# Tuning an antibody Fv against a DUF6514 family protein

Our target is a DUF6514 family protein from Eubacteriales: MLFNKVYVGEAVENTLQIQYFVIQRENFYGIGLEEATERGILCDYEYFTEEQEEALEVAKMLQQGSVTLTSMTEILDDYIQ

Our starting antibody Fv, with its heavy chain (HC) and light chain (LC) each numbered sequentially, is: VH: QVQLQESGPGLVKPSETLSLTCTVSGFIDDFPNSHWVRQAPGKGLEWLGVIDYEGDSDYNTPFTSRLTISVDTSKNQFSLKLSSVTAADTAVYYCARTDFNSLAHWGQGTLVTVSS VL: EIVLTQSPDFQSVTPKEKVTITCRASQSIFNNLHWYQQKPDQSPKLLIKHTNTLMSGIPSRFSGSGSGTDFTLTINSLEAEDAATYYCQQTFGYRRTFGQGTKLEIK

The two are predicted to dock like this:
């Protein structure tokens, strides 16, 4: 399936450079984080909504909080709860 | 670096099918989405559609009934077929590839004229 | 469909002057707006991605700004080789769209 990756912004946390995206496949939306490393880009993608505006709000909150890959799962679990 | 080259007939008769191929060469590290864009003489750029390496595609609304984009990963090629053409389909056709989500790599373009 | 409307359609400018081209989106696209330059008989060339990120090899006289629905391409101190048509393009929507273009000519 084609997916779209909409750039939201970036942050630097503990020398990690992190880019934040809203991801889309058909009518499902989620969050993507990409961290630059010496070996390449580490990434994690999580679909959680059918509402694009909700995904944009969450991605912006994650970006403003400089959320990293290691903390993303916990934060999303709390949000979805 | 990544190079794209369009190929195909430069002249197509009305009501027939326009068919083009884009050949991708150079270093390919990812499987980026592949796009077709056209430009009628003296006019602006018009996005036609996109295809991924698995063959999943999406088309600009006016073209959903006439346009087919396909990919042959074994040849590093992707193709465009536009059926039932008219003079309004006369344009320079470009293939393009994304770097992330913007069109960073473009072919040279090929003029296709629709004429009797 | 996300419609991009550029202004002006055409501008005749004197070298060394500052040039401003605008792009307005029919809905918020956040920062997913890109600028392309196209010289006669050439393929489009990506100048700026994500509103304000200058591509490698593009002269620093080019800059981009804006957010949401209103975006601007600025050329500080125009050079003769900048005579071209400029297009904005959005990648917020699943389906891409281009603005209608802005043609710059040298007086």
């Amino acid at each position: 399936m084609l997916f779209n990756k909409v750039y939201v912004g970036e942050a630097v946390e503990n020398t990690l450079q992190i880019q934040y995206f809203v991801i889309q496949r058909e009518n499902f939306y989620g969050i993507g984080l990409e961290e630059a490393t010496e070996r390449g880009i580490l990434c994690d993608y999580e679909y959680f909504t059918e509402e694009q505006e909700e995904a944009l709000e969450v991605a912006k909150m994650l970006q403003q909080g400089s959320v990293t890959l290691t903390s993303m799962t916990e934060i999303l679990d709390d949000y979805i709860q | 670096q990544v190079q794209l080259q369009e190929s195909g007939p430069g002249l197509v008769k009305p009501s027939e099918t326009l068919s083009l191929t884009c050949t991708v060469s150079g270093f390919i590290d990812d499987f980026p989405n592949s796009h077709w864009v056209r430009q009628a003489p003296g006019k602006g750029l018009e996005w036609l559609g996109v295809i991924d390496y698995e063959g999943d595609s999406d088309y600009n609304t006016p073209f959903t009934s006439r346009l087919t984009i396909s990919v042959d990963t074994s040849k590093n090629q992707f193709s465009l077929k536009l059926s039932s053409v008219t003079a309004a389909d006369t344009a320079v056709y470009y293939c393009a590839r994304t770097d992330f989500n913007s069109l960073a790599h473009w072919g040279q373009g090929t003029l296709v004229t629709v004429s009797s | 469909e996300i419609v991009l409307t550029q202004s002006p359609d055409f501008q005749s400018v004197t070298p060394k002057e500052k040039v401003t081209i605008t792009c307005r989106a029919s809905q918020s696209i956040f920062n997913n707006l890109h600028w392309y330059q196209q010289k006669p008989d050439q393929s489009p060339k990506l100048l700026i991605k994500h509103t304000n990120t200058l591509m490698s090899g593009i002269p620093s006289r080019f800059s981009g700004s804006g957010s949401g629905t209103d975006f601007t391409l600025t050329i500080n101190s125009l050079e003769a080789e900048d005579a071209a048509t400029y297009y904005c393009q959005q990648t917020f929507g699943y389906r891409r769209t281009f603005g209608q273009g802005t043609k710059l000519e040298i007086k």

Every structure here comes from a model, and every effect on binding is predicted from those structures rather than measured.

## Round 1: HC D99E

We begin with HC D99E, and predicted affinity increases. In CDR-H3, the aspartate has no lasting contact with the target, while glutamate, one carbon longer, just reaches target I41. Next door, HC F100 now settles against target Q19 and E34, and HC D52 meets target M1. The benefit may therefore come partly from how the neighboring ring is seated. We carry this change forward.

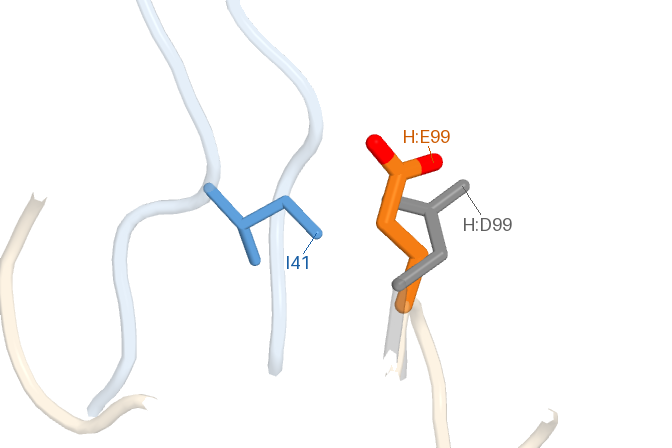
HC D99E near target I41, with the old binder laid onto the new pose, the old side chain in gray, the new one in orange and the target in blue. Each close-up shows one of several predicted models, with close polar atoms joined by dashes; only those that persist from model to model count as bonds in the text.

## Round 2: HC D30Y/F100R

The pair HC D30Y/F100R scores far below the best design so far. Beforehand, HC D30 in CDR-H1 only grazes target I41, whereas HC F100 lies across target Q19, E34, A36 and I41. Afterward, the model cannot place the antibody with confidence. Trading that well-seated ring for a flexible, charged chain is the likelier cause, although we cannot separate the two changes.

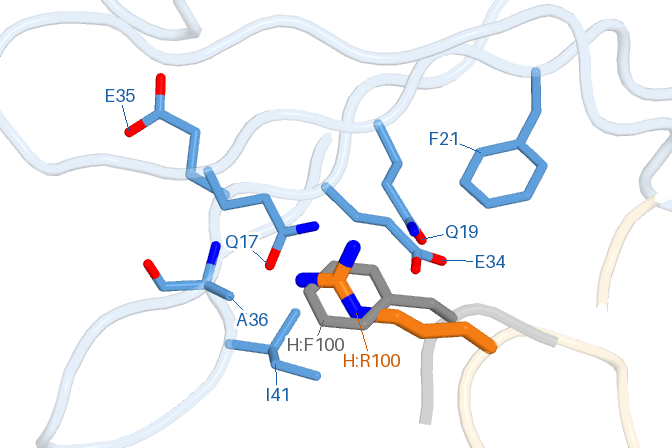
HC F100R with target Q17, Q19, F21, E34, E35, A36 and I41.

## Round 3: HC E54D and LC N32Q

Now take HC E54D with LC N32Q: predicted affinity is far lower. Both original residues hydrogen-bond to the target's backbone, HC E54 from CDR-H2 to M1, and LC N32 from CDR-L1 to Y7. The variant gives no reliable pose to inspect. Each swap keeps the functional group but alters its reach by one carbon, which could be enough to spoil either bond.

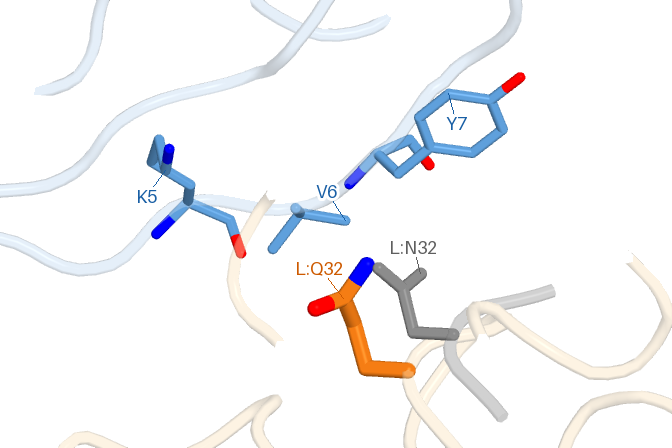
LC N32Q beside target K5, V6 and Y7.

## Round 4: LC F30L/T53Q

With LC F30L/T53Q, predicted affinity increases sharply. In CDR-L2, the threonine hardly reaches target E10. The longer glutamine rests against it, and its amide hydrogen-bonds to target Y7 and Q19. Nearby, LC H50 gains a hydrogen bond to target Q19 and contact with target F21, while HC F100 adds target E35.

In CDR-L1, the new leucine brushes target V6, Y7 and L56, where phenylalanine had no steady partner. The polar network looks like the larger contribution, but the changes arrive together, and we keep both.

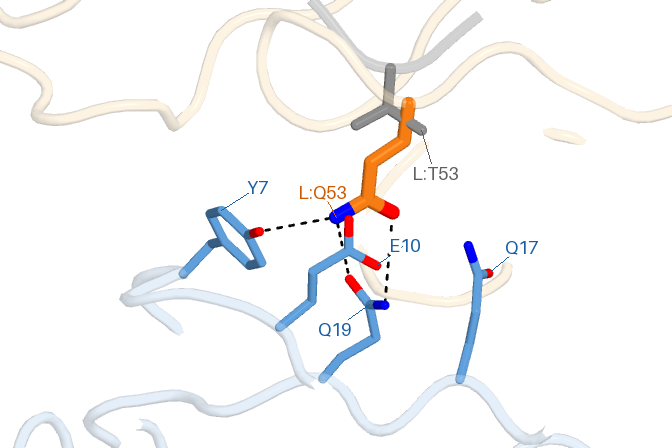
LC T53Q among target Y7, E10, Q17 and Q19.

## Round 5: LC N31L

LC N31L leaves predicted affinity about where it was. This CDR-L1 position leans on target Y7 whether it holds asparagine or leucine. The two are similar in size, so the contact seems indifferent to whether the side chain is polar. We stay with asparagine.

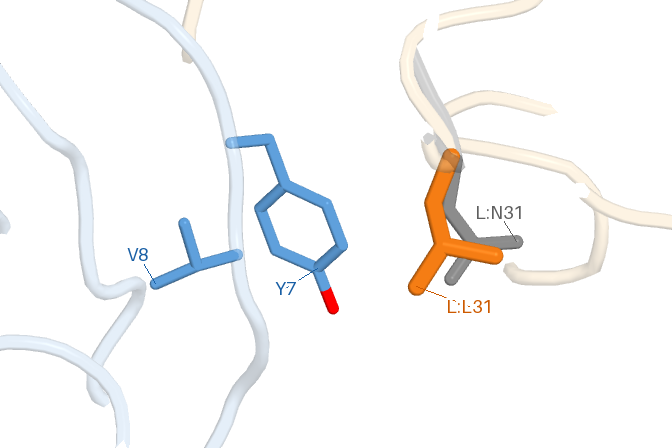
LC N31L next to target Y7 and V8.

## Round 6: HC D56Y and LC F92Y

Next come HC D56Y and LC F92Y, which together score about level with the best design so far. In CDR-H2, tyrosine still touches target M1, but gives up the aspartate's hydrogen bond to that residue's backbone and its contact with target L2. In CDR-L3, tyrosine behaves like phenylalanine, touching target V6 and bonding through its own backbone to target N4. The pair is tolerated, but we keep neither change.

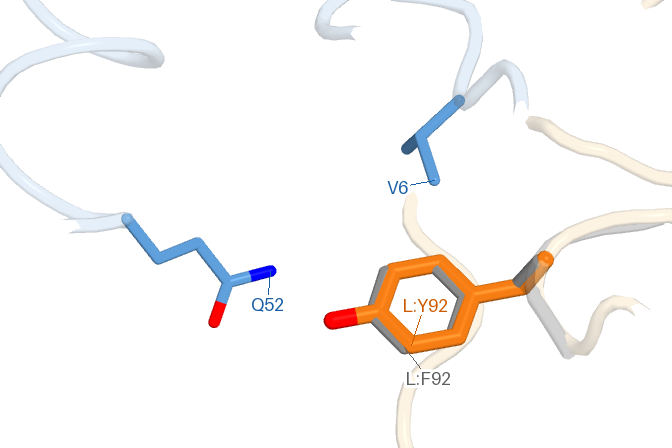
LC F92Y with target V6 and Q52.

## Round 7: HC F100I

HC F100I makes the antibody far less likely to bind, by the model. Phenylalanine covers target Q19, E34, E35, A36 and I41; isoleucine sits against target F21 instead. The effects spread: HC E99 leaves target I41, HC N101 stops pressing on target K5, and LC H50 loses its bond to target Q19. A flat ring apparently spans these strands in a way that a branched hydrophobic side chain cannot.

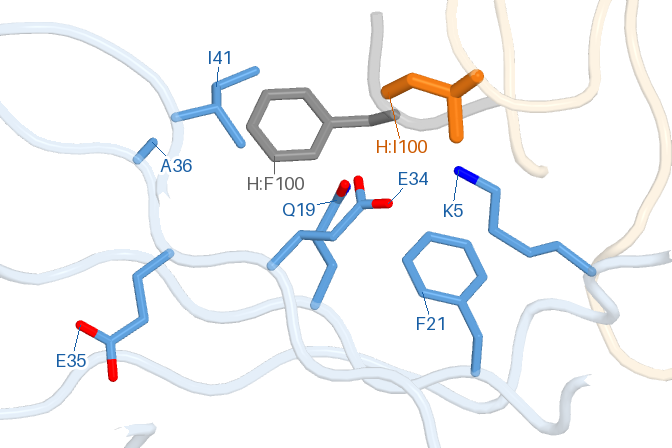
HC F100I amid target K5, Q19, F21, E34, E35, A36 and I41.

## Round 8: LC Y94R

When we try LC Y94R, predicted affinity decreases. This CDR-L3 tyrosine lies along target L2, F3 and N4. Arginine only skims target L2 and N4, and HC D52 loses a hydrogen bond to the backbone of target M1. A long, positively charged side chain is plausibly a poor match for the target's largely hydrophobic N-terminus.

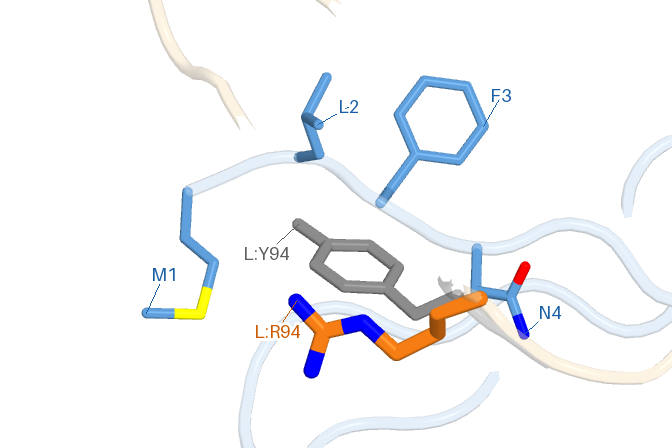
LC Y94R alongside target M1, L2, F3 and N4.

## Round 9: LC Y94T

At the same position, LC Y94T gives essentially unchanged predicted affinity. Threonine lets go of target L2 and F3, but stays against target N4 and bonds to it through the binder's backbone. That bond may make up for the lost surface, so the ring is not indispensable here. With nothing gained, tyrosine stays.

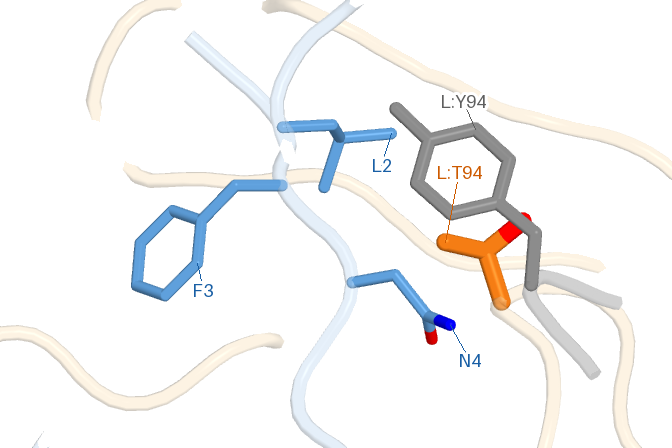
LC Y94T with target L2, F3 and N4.

## Round 10: HC E99R

HC E99R reverses a charge in CDR-H3, and predicted affinity is much lower. The glutamate's contact with target I41 fades to a graze, and HC F100 comes away from target Q19, E34 and E35. As in round 1, this position seems to matter through its neighbor. Opposite charges might look attractive so near the target's glutamates, but arginine forms no salt bridge with them.

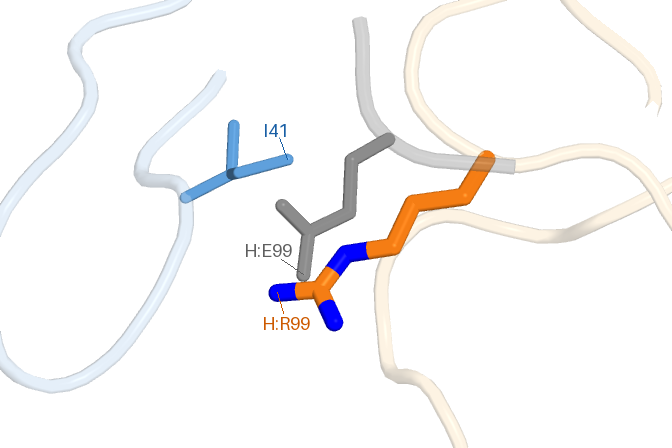
HC E99R near target I41.

## Round 11: HC P32Q and LC T91A

Combining HC P32Q with LC T91A gives a variant that scores above the best design so far. In CDR-H1, glutamine lightly touches target I41 and C43, where proline had no stable contact. In CDR-L3, alanine keeps the threonine's faint contact with target K5 and drops the one with target N4.

Now follow the backbone. LC G93 gains a main-chain hydrogen bond with the backbone of target K5, and the bond to target N4 passes from LC F92 to LC Y94, although HC N101 no longer presses on target K5. CDR-L3 may be lining up better with the target strand. We cannot credit either change alone, and both go forward.

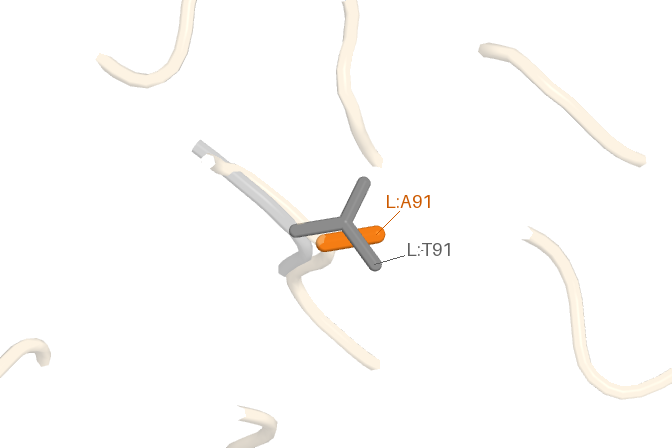
LC T91A, with no target residue close enough to be drawn.

## Round 12: HC N33F/N101V

For HC N33F/N101V, predicted affinity decreases steeply. The CDR-H1 phenylalanine reaches target L2 and F3, more than asparagine did, and the CDR-H3 valine touches target K5 and F21. But valine's side chain cannot make the hydrogen bond from HC N101 to the backbone of target K5, and LC H50 loses its bond to target Q19. Added hydrophobic contact does not seem to repay those losses, whichever change is responsible.

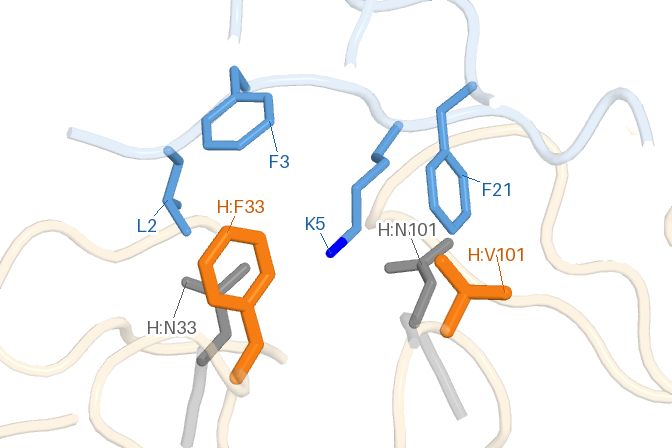
HC N33F/N101V with target L2, F3, K5 and F21.

## Round 13: HC F100V

HC F100V scores below the best design so far. Valine holds on to target I41, touches target F21 and makes a backbone hydrogen bond to target K5, but leaves target Q19, E34, E35 and A36 uncovered. HC F31 also loses target Y45, and HC E99 loses target I41. Like isoleucine, valine appears too compact to stand in for the ring.

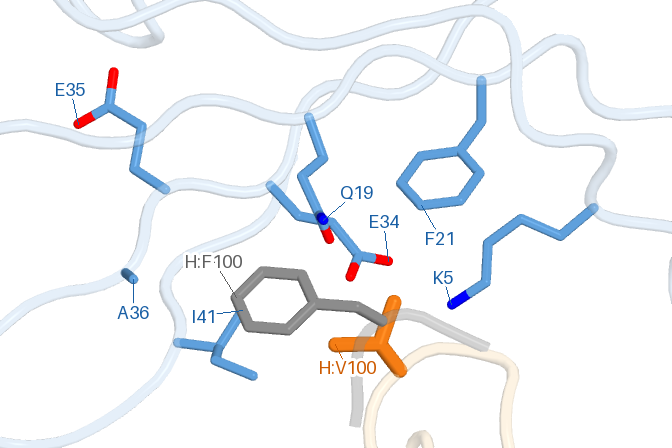
HC F100V among target K5, Q19, F21, E34, E35, A36 and I41.

## Round 14: HC F100W and LC Y94V

Put HC F100W together with LC Y94V, and predicted affinity is far lower. Tryptophan keeps the phenylalanine's partners except target E35, and valine keeps all of the tyrosine's. The backbone bond between LC G93 and target K5 disappears. These modest shifts do not fully explain so large a drop, or tell us which change causes it.

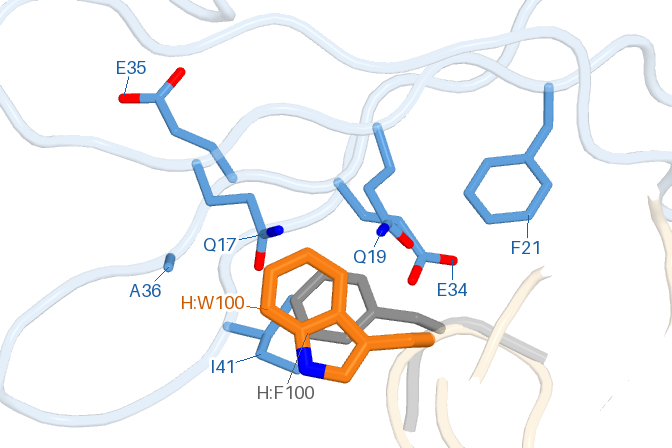
HC F100W with target Q17, Q19, F21, E34, E35, A36 and I41.

## Round 15: HC N33V and LC G93E

The variant with HC N33V and LC G93E is much less likely to bind, by the model. Valine gives up only a faint contact with target L2. Glutamate loses the glycine's backbone bond with target K5 and merely brushes target N4, and new backbone bonds from HC F100 and LC F92 do not compensate. Glycine may permit a loop shape that glutamate resists, though this pair does not isolate that effect.

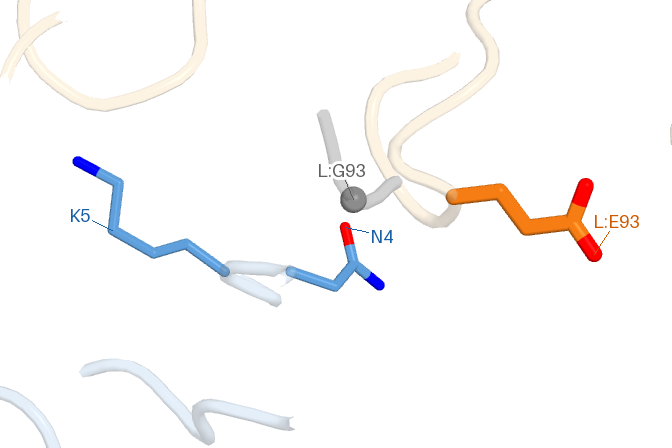
LC G93E beside target N4 and K5.

## Round 16: LC N32Q

Here LC N32Q appears on its own, and it scores far below the best design so far. Glutamine still rests on target V6 and Y7, but the hydrogen bond to the latter's backbone is gone. LC H50 also loses its bond to target Q19, and LC Q53 leaves target E10. The amide seems to need asparagine's shorter reach. This change alone could account for round 3, leaving the effect of HC E54D unknown.

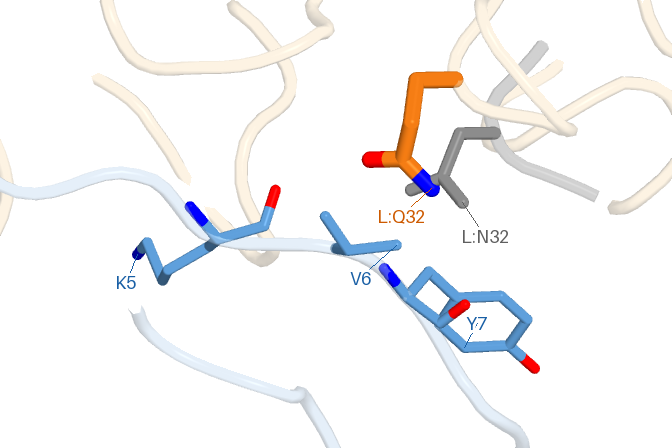
LC N32Q with target K5, V6 and Y7.

## Round 17: LC Y94L

With LC Y94L, predicted affinity is lower. Leucine reproduces the tyrosine's contacts with target L2, F3 and N4, including the backbone hydrogen bond. Yet neighboring LC G93 loses its bond with target K5, as it did in the valine-containing variant of round 14. The cost may lie in how the loop sits against the strand.

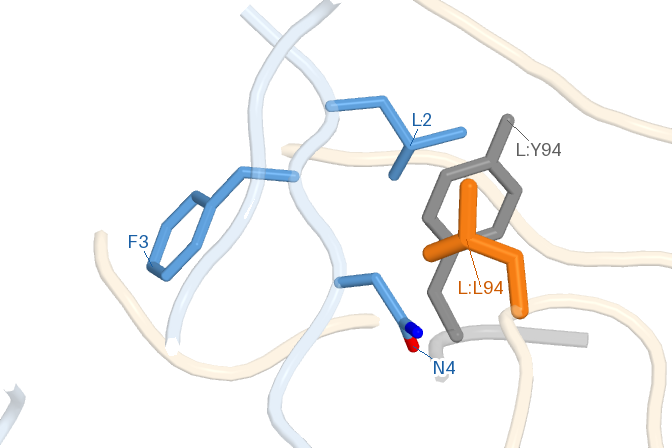
LC Y94L alongside target L2, F3 and N4.

## Round 18: LC N32F/H50Y

LC N32F/H50Y brings in two larger aromatic side chains, and predicted affinity decreases greatly. Beforehand, LC N32 bonds to the backbone of target Y7, while LC H50 touches target Y7 and F21 and bonds to target Q19. Afterward, the model finds no dependable arrangement. Crowding and lost hydrogen bonds are plausible reasons, but we have no new contacts to check them against.

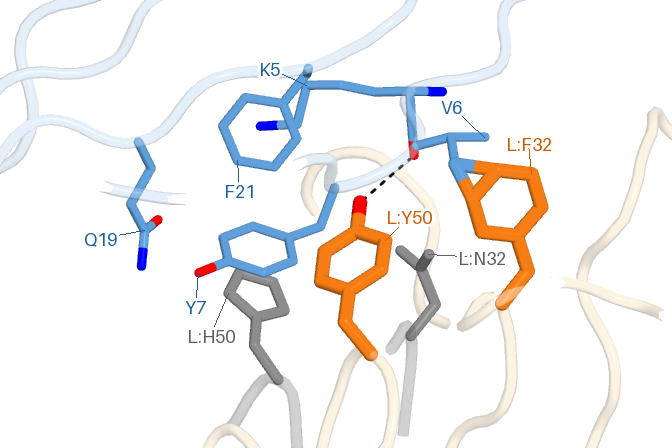
LC N32F/H50Y with target K5, V6, Y7, Q19 and F21.

## What this target wants from a binder

The best design overall comes from round 11. It carries HC P32Q/D99E and LC F30L/T53Q/T91A, its interface is modelled with confidence, and its predicted affinity is far higher than that of the start.

Its sequence is: VH: QVQLQESGPGLVKPSETLSLTCTVSGFIDDFQNSHWVRQAPGKGLEWLGVIDYEGDSDYNTPFTSRLTISVDTSKNQFSLKLSSVTAADTAVYYCARTEFNSLAHWGQGTLVTVSS VL: EIVLTQSPDFQSVTPKEKVTITCRASQSILNNLHWYQQKPDQSPKLLIKHTNQLMSGIPSRFSGSGSGTDFTLTINSLEAEDAATYYCQQAFGYRRTFGQGTKLEIK

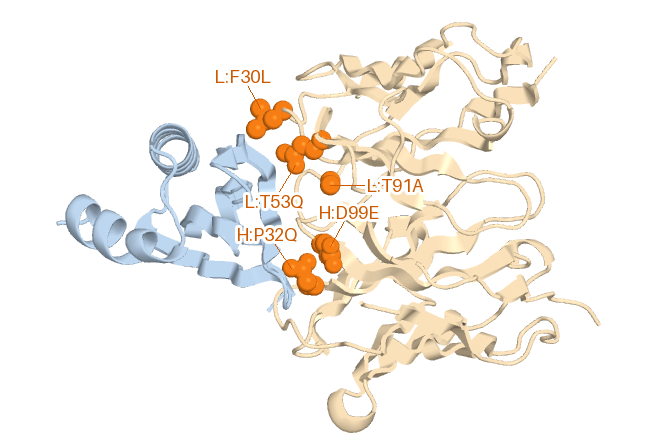
The whole final complex, with the target in pale blue, the binder in pale orange and side chains that differ from the start as orange spheres.

So what do the predictions favor? Over the target strands bearing Q19, E34, E35, A36 and I41, they favor phenylalanine at HC 100, supported by glutamate at HC 99. Around target Y7 and Q19, they favor hydrogen-bonding side chains with a suitable reach: asparagine at LC 32 and, on the evidence of paired changes, histidine at LC 50 and glutamine at LC 53.

Along target N4 and K5, the preferred design relies on bonds involving the backbone, with glycine at LC 93, tyrosine at LC 94 and asparagine at HC 101. The acidic HC D52, E54 and D56 hold the backbone at the target's N-terminus, and HC F31 covers target C43 and Y45. There is some freedom, too: leucine at LC 31, threonine at LC 94, and tyrosines together at HC 56 and LC 92 are about neutral where tested.

The predictions argue against isoleucine or valine at HC 100, arginine at HC 99, arginine or leucine at LC 94, and a longer amide at LC 32. More broadly, they favor keeping the central ring seated and the hydrogen bonds to the target's strands intact over simply adding hydrophobic bulk.